# Nanobody mutations against a Pseudomonas SMI1/KNR4 family protein

Target, an SMI1/KNR4 family protein from Pseudomonas: MSREFFKSIAGEEFFCVGSDILGYSLEDLERIERLYDVRISGQLKSFLLEMGRSDGGLIGDSIIQLYRPSWRIRAHLLFQVDFFSQMQESGNYVFLNKPFVLAWISETQYYFVQTLLADDAIYHYDSNVESVVKTRWDICCFMKSLVSERVGDMKVGVVGNLLEI

Starting nanobody, numbered sequentially along the chain: EVQLVESGGGVVQPGRSLRLSCAASGFTLSDYKVHWVRQAPGKGLEWIGNIRDAGKTHYNPSLKSLVTISRDDSTNTLYLQMNSLRAEDTAIYYCARRETKDPDTDYWGKGTLVTVSS

The predicted pose of the binder on its target:
Amino acid sequence: MSREFFKSIAGEEFFCVGSDILGYSLEDLERIERLYDVRISGQLKSFLLEMGRSDGGLIGDSIIQLYRPSWRIRAHLLFQVDFFSQMQESGNYVFLNKPFVLAWISETQYYFVQTLLADDAIYHYDSNVESVVKTRWDICCFMKSLVSERVGDMKVGVVGNLLEI
Amino acid sequence: EVQLVESGGGVVQPGRSLRLSCAASGFTLSDYKVHWVRQAPGKGLEWIGNIRDAGKTHYNPSLKSLVTISRDDSTNTLYLQMNSLRAEDTAIYYCARRETKDPDTDYWGKGTLVTVSS
Repeated sequence: MSREFFKSIAGEEFFCVGSDILGYSLEDLERIERLYDVRISGQLKSFLLEMGRSDGGLIGDSIIQLYRPSWRIRAHLLFQVDFFSQMQESGNYVFLNKPFVLAWISETQYYFVQTLLADDAIYHYDSNVESVVKTRWDICCFMKSLVSERVGDMKVGVVGNLLEI
Repeated sequence: EVQLVESGGGVVQPGRSLRLSCAASGFTLSDYKVHWVRQAPGKGLEWIGNIRDAGKTHYNPSLKSLVTISRDDSTNTLYLQMNSLRAEDTAIYYCARRETKDPDTDYWGKGTLVTVSS
């Protein structure tokens, strides 16, 4: 696998961790679309195929909840639908175009894509103020920003699975 | 110990209605957001909706007109009313709750089977 998405977000010094990076198969993406009621295309597709299960320690599961090794299909589903209902409750209906949360920070900051939109745009929901902002980032730029903010050496990555029972 | 026990499943004819129950123990239902989720044979999990601590309900938009979630705080029981049942509503129905203090923990019942068959 050429891993063009991974290479676009990581520095060349991180290319040697290729064996620790793990993605989904095309068949897995079809299952994810059905289970999570999302449309996988564009940069989301590239991310999931190349590094959707593990980034090899590049960013980690404290930010990218998709990587949490103790989360199985039920936990991942409840998280995504809990977000969906939270958006309904806060009146943010216009942003519910098959949303999918990619990052969850400090239990209050949600970064998501609207998978029905063909723009790869990252949206930010802050549960403290119950508002959404369309950020300046697409998925690639968002991941780059997370890489640039990390401190210290890369650690052994954890592995998640959106489809594990 | 937190437990969720679903009941009320069975065989029903298309077009009929059915109410499922979820008896909660080990916590007070009105303190938490609790979900209904179903799994049809050979399919993935499908979220139906939830009821939050203040009693407001939220639904999967594709099911909103077909289901109603309610709660009886005096019996600590959650309900799912399903109307105009179809064969595709055949599934195991679960109630579920996230643990807010430990995001690695969630609670599910064992489920109750609903079979819609002519």

All structures here are computer models, and the effects on binding are predicted from them rather than measured.

## 1. D106I

Problem: How does D106I, in the nanobody's CDR3, compare with the starting design?

Solution: It ranks far worse. D106 rests against target L78, but with isoleucine the model finds no reliable binding arrangement. A hydrophobic neighbor evidently does not guarantee that a hydrophobic replacement will fit.

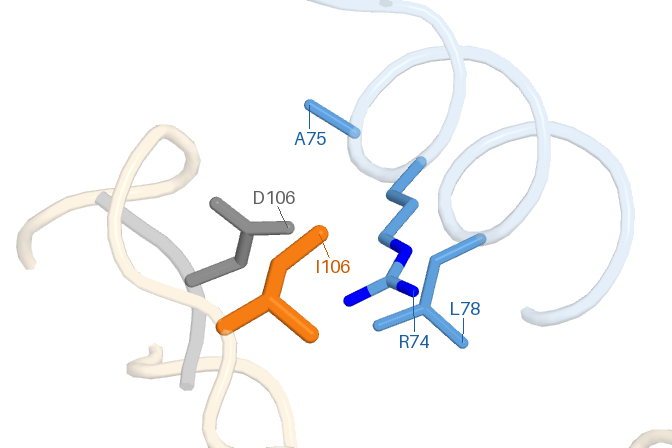
D106I beside target R74, A75 and L78, with the old side chain in gray, the new one in orange and target residues in blue. In every panel, a dashed line is a polar contact in that particular model; a bond that most other predictions lack is treated as absent in the text.

## 2. K33V

Problem: What does K33V do in CDR1?

Solution: It is predicted to improve binding, and this candidate becomes the parent. K33 forms a salt bridge with target D82, which valine only grazes. Binder R52 now bridges to D82 and hydrogen-bonds to target S85, while binder R98 stops packing against D82. Removing the lysine may make room for a better-placed positive charge.

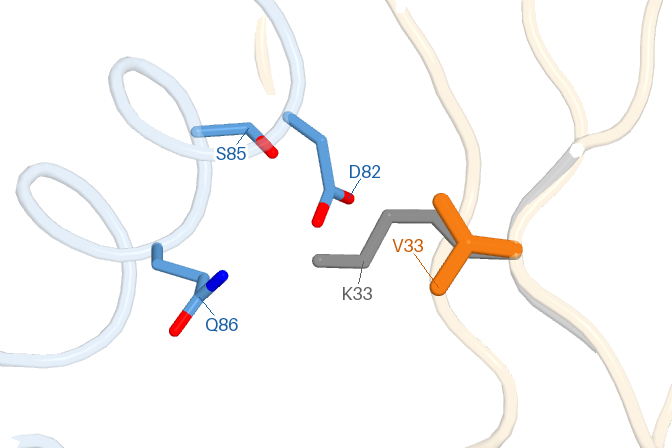
K33V with target D82, S85 and Q86.

## 3. K56D

Problem: What follows from K56D, a charge reversal in CDR2?

Solution: The calculation strongly disfavors it. K56 lies against target E89, whereas aspartate makes no lasting contact with the target. Repulsion between the two carboxylates is a likely cause.

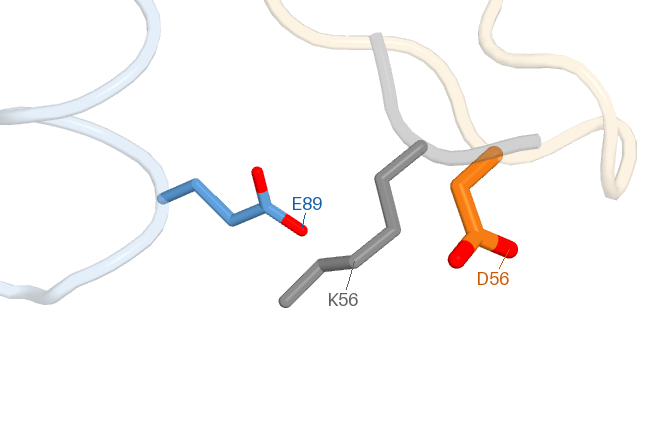
K56D with target E89.

## 4. H35W

Problem: How does the larger ring of H35W fare in CDR1?

Solution: It comes out behind in the prediction. Tryptophan keeps histidine's contacts with target L78 and D82 and adds V81 and S85, and binder R98 regains its packing against D82. However, binder W47 loses target S85 and binder A96 loses target L78, suggesting that the added bulk displaces useful neighbors.

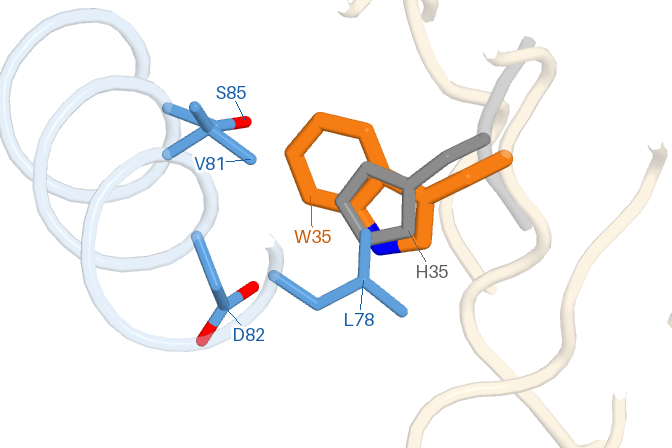
H35W with target L78, V81, D82 and S85.

## 5. H58Q

Problem: What happens when H58Q exchanges a CDR2 ring for an amide?

Solution: Predicted binding is severely impaired. H58 sits against target S85, Q88 and E89 and hydrogen-bonds to E89. The glutamine candidate cannot be placed with confidence, so the ability to form hydrogen bonds appears insufficient here.

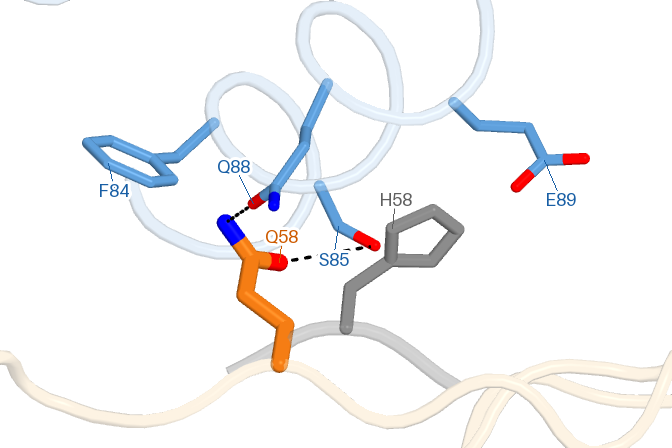
H58Q with target F84, S85, Q88 and E89.

## 6. H58V

Problem: How does H58V, a small hydrophobic side chain at the same position, compare with the parent?

Solution: It ranks far worse. Valine touches target F84, S85 and Q88 but gives up histidine's hold on E89. The losses spread: binder W47 leaves S85, binder R52 loses its salt bridge to target D82, and the backbone of binder Y59 no longer bonds to Q88. Histidine may help seat this whole stretch.

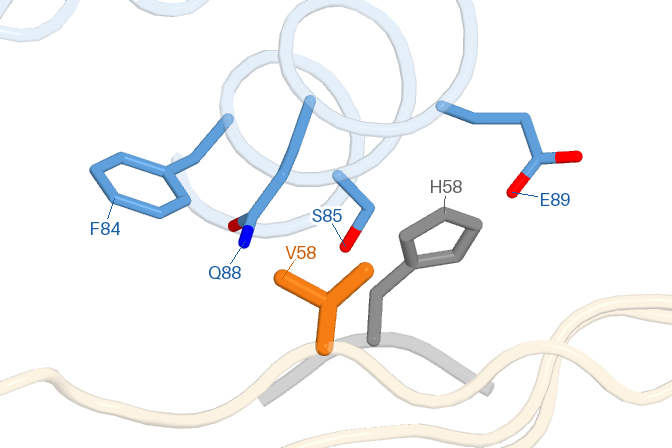
H58V with target F84, S85, Q88 and E89.

## 7. R52Y

Problem: What is the effect of R52Y in CDR2?

Solution: The candidate falls far behind in the prediction. Tyrosine retains the hydrogen bond to target S85 and the contact with E89, and adds a bond to the backbone of target Q86. Being neutral, it cannot replace the salt bridge to target D82, and binder Y59 also loses its bond to target Q88. These losses seem to outweigh the gain.

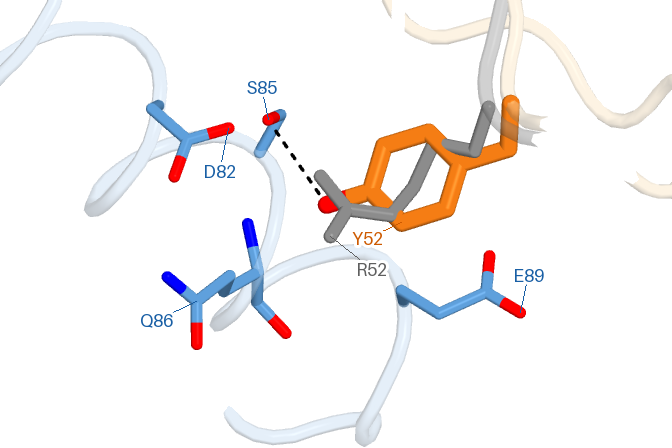
R52Y with target D82, S85, Q86 and E89.

## 8. A96F

Problem: How does A96F fare at the base of CDR3?

Solution: It is heavily disfavored by the calculation. The methyl group of A96 already meets target L78, and phenylalanine yields no dependable model of the complex. There is probably too little room for a ring.

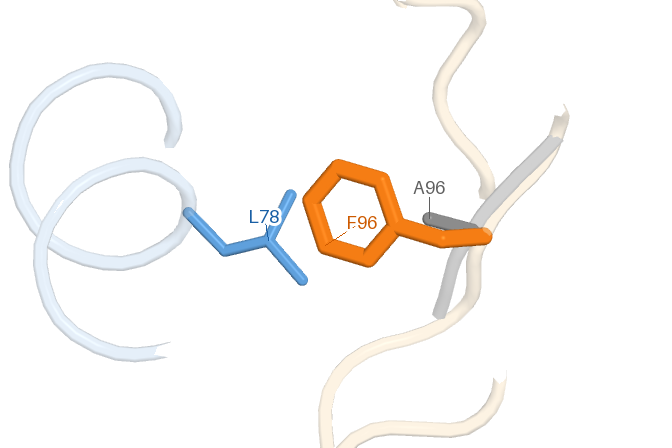
A96F overlaid on the parent's pose, with target L78.

## 9. D106S

Problem: What does D106S change in CDR3?

Solution: The ranking is about the same, and the parent is kept. In this parent D106 only brushes target R74, A75 and L78, and serine just brushes L78. The negative charge looks dispensable, so the earlier isoleucine result may reflect branching or hydrophobicity.

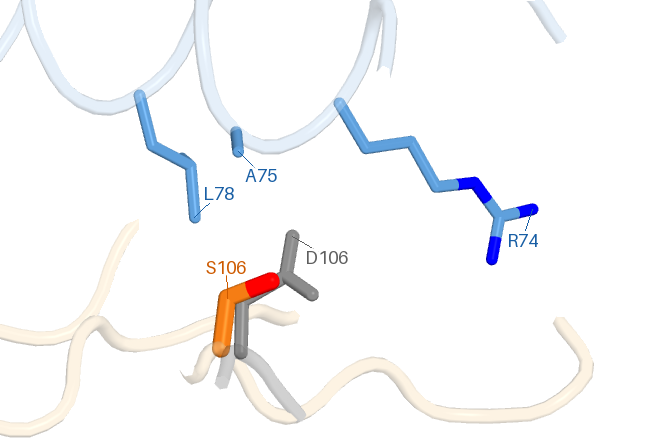
D106S with target R74, A75 and L78.

## 10. R98I

Problem: What comes of R98I, which puts a shorter, uncharged side chain in CDR3?

Solution: It is predicted to impair binding greatly. R98 lies along target L78 and F79. Isoleucine contacts L78 and D82 but misses F79, while binder P103 gains a contact with target S70. Arginine's reach, and perhaps its charge near target D82, may be what this position needs.

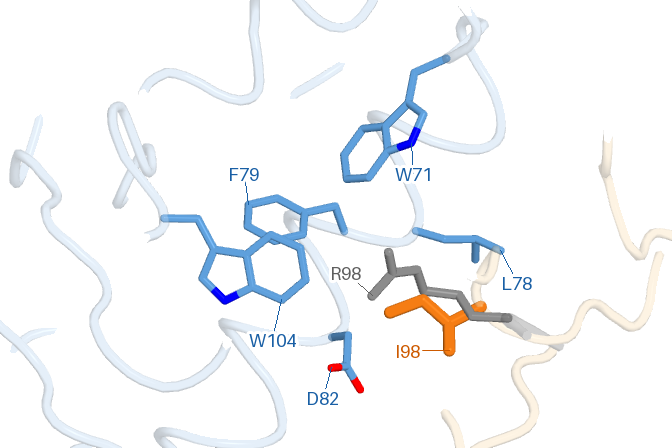
R98I with target W71, L78, F79, D82 and W104.

## 11. N50I

Problem: Where does the CDR2 mutation N50I rank?

Solution: It ranks far below the parent. N50 hydrogen-bonds to target S85, which an isoleucine side chain cannot do, and the candidate has no convincing placement on the target. The serine hydroxyl probably needs a polar partner here.

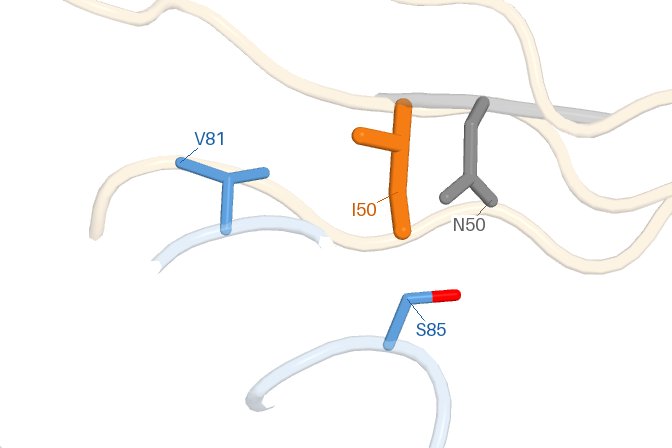
N50I with target V81 and S85.

## 12. R52G

Problem: What happens when R52G removes a CDR2 side chain altogether?

Solution: The calculation disfavors it. The salt bridge to target D82, the hydrogen bond to S85 and the packing against E89 all disappear. Binder Y59 also loses its bond to target Q88, and a new contact between binder H35 and target V81 apparently does not compensate.

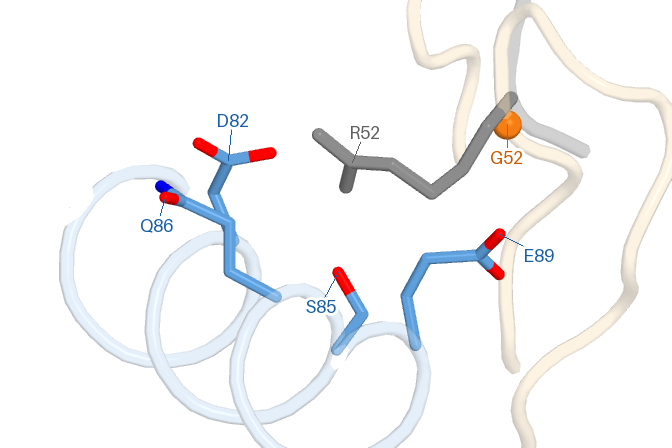
R52G with target D82, S85, Q86 and E89.

## 13. A54N

Problem: What is the effect of A54N in CDR2?

Solution: It comes out ahead in the prediction and joins K33V in the parent. Alanine has no consistent contact with the target, whereas asparagine hydrogen-bonds to target E89. The longer, polar side chain seems to put an idle position to work without costing other contacts.

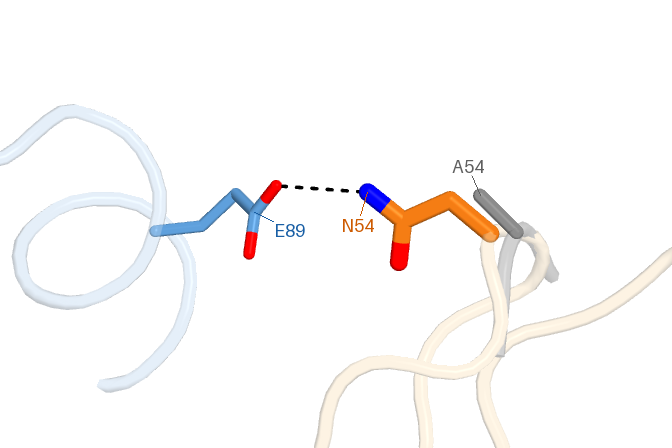
A54N with target E89.

## 14. R52K

Problem: How does R52K, an exchange of basic residues in CDR2, fare?

Solution: It ranks far worse than the new parent. Lysine still touches target E89 but loses the D82 salt bridge, the S85 hydrogen bond and the Q86 contact, while binder P103 gains packing on target W71. Arginine's broad guanidinium group probably matters beyond its charge. The contacts do not explain why glycine cost less than lysine or tyrosine.

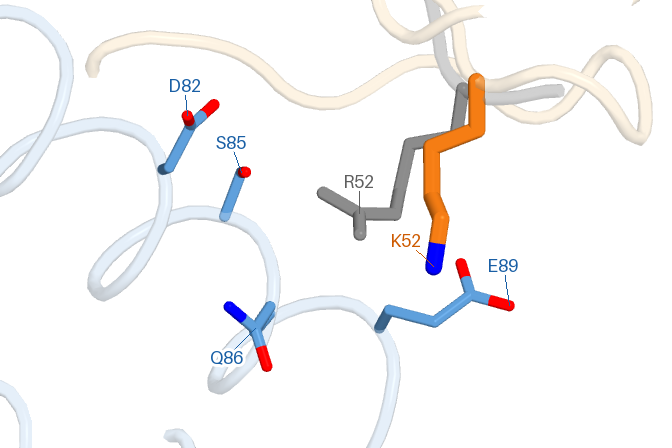
R52K with target D82, S85, Q86 and E89.

## 15. K56N

Problem: What does K56N, a neutral amide in CDR2, do?

Solution: It is favored by the calculation and is carried forward. The salt bridge from K56 to target E89 gives way to a hydrogen bond and packing, and binder D106 gains a bond to the backbone of target A75. A compact donor may fit E89 better than flexible lysine, while avoiding the repulsion expected of aspartate.

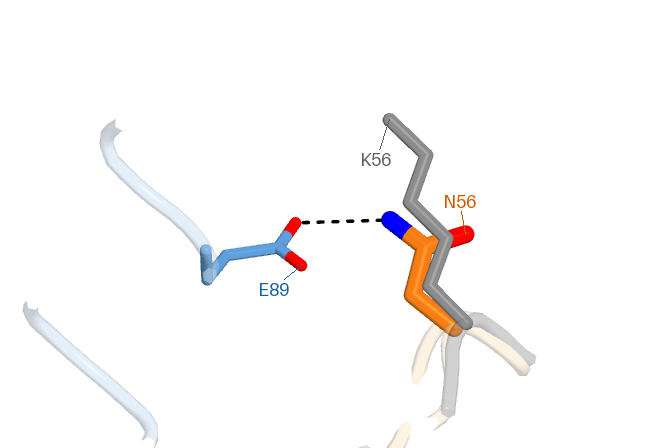
K56N with target E89.

## 16. N56H

Problem: How does N56H compare at that same position?

Solution: The prediction is roughly level, so N56 stays. Histidine likewise hydrogen-bonds to and packs against target E89, suggesting that either donor can serve. Binder R52 loses its salt bridge to target D82 and binder D106 its bond to target A75, and the contacts leave unclear why this costs so little.

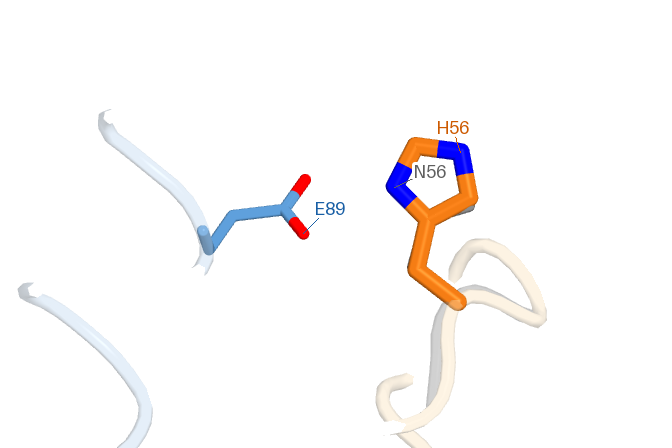
N56H with target E89.

## 17. H58L

Problem: What follows from H58L in CDR2?

Solution: Predicted binding drops sharply. The parent's H58 packs against target Q88 and E89 and hydrogen-bonds to E89, while the leucine candidate gives no trustworthy complex. Together with glutamine and valine, this suggests a need for both a flat ring and a polar group.

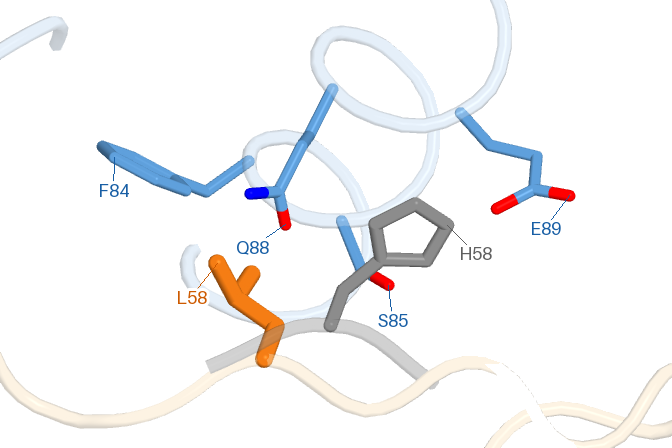
H58L with target F84, S85, Q88 and E89.

## 18. V33P

Problem: What does V33P do in CDR1?

Solution: It leaves the ranking essentially unchanged, and the parent keeps V33. Both side chains make only glancing contact with target D82, although with proline binder D106 loses its bond to target A75. Being small and uncharged may be enough here.

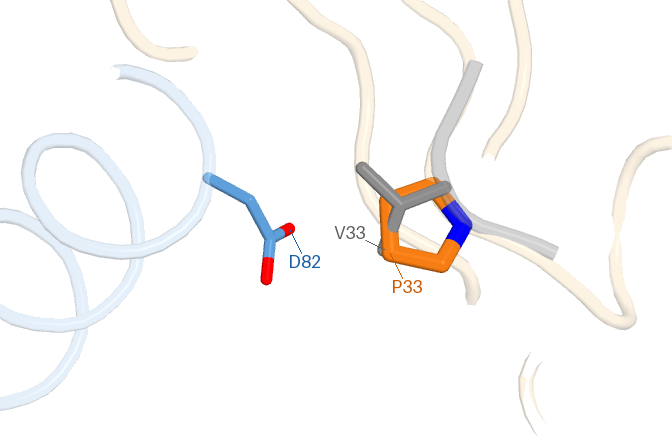
V33P with target D82.

## The best design and what the predictions favor

The best design is K33V/A54N/K56N. It ranks far better than the start, and its interface is modelled with confidence.

Final sequence: EVQLVESGGGVVQPGRSLRLSCAASGFTLSDYVVHWVRQAPGKGLEWIGNIRDNGNTHYNPSLKSLVTISRDDSTNTLYLQMNSLRAEDTAIYYCARRETKDPDTDYWGKGTLVTVSS

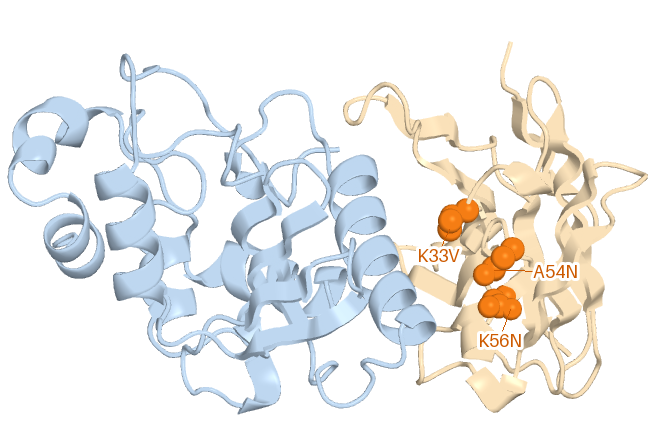
The whole final complex, with the target in pale blue, the binder in pale orange and side chains that differ from the start as orange spheres.

Along the target's polar helical stretch from D82 to E89, the predictions favor well-placed hydrogen-bonding groups in CDR2. Binder R52 links target D82 and S85, binder N50 also bonds to S85, and the backbone of binder Y59 holds target Q88. Binder N54, N56 and H58 all bond to target E89. Position 56 accepts asparagine or histidine, and position 33 in CDR1 does best with a small, uncharged residue.

Around target L78, the favored design retains binder H35, a small A96, a long R98 and W108, with aspartate or serine acceptable at 106. Binder L45, W47 and P61 cover target L77, V81 and F84, while binder P103 and D104 engage the target loop at S70 and W71. These framework and loop contacts are not tested by mutation.

The predictions argue against replacing binder R52 or H58, adding bulky rings at 35 or 96, putting isoleucine at 50, 98 or 106, and placing a negative charge at 56 beside target E89.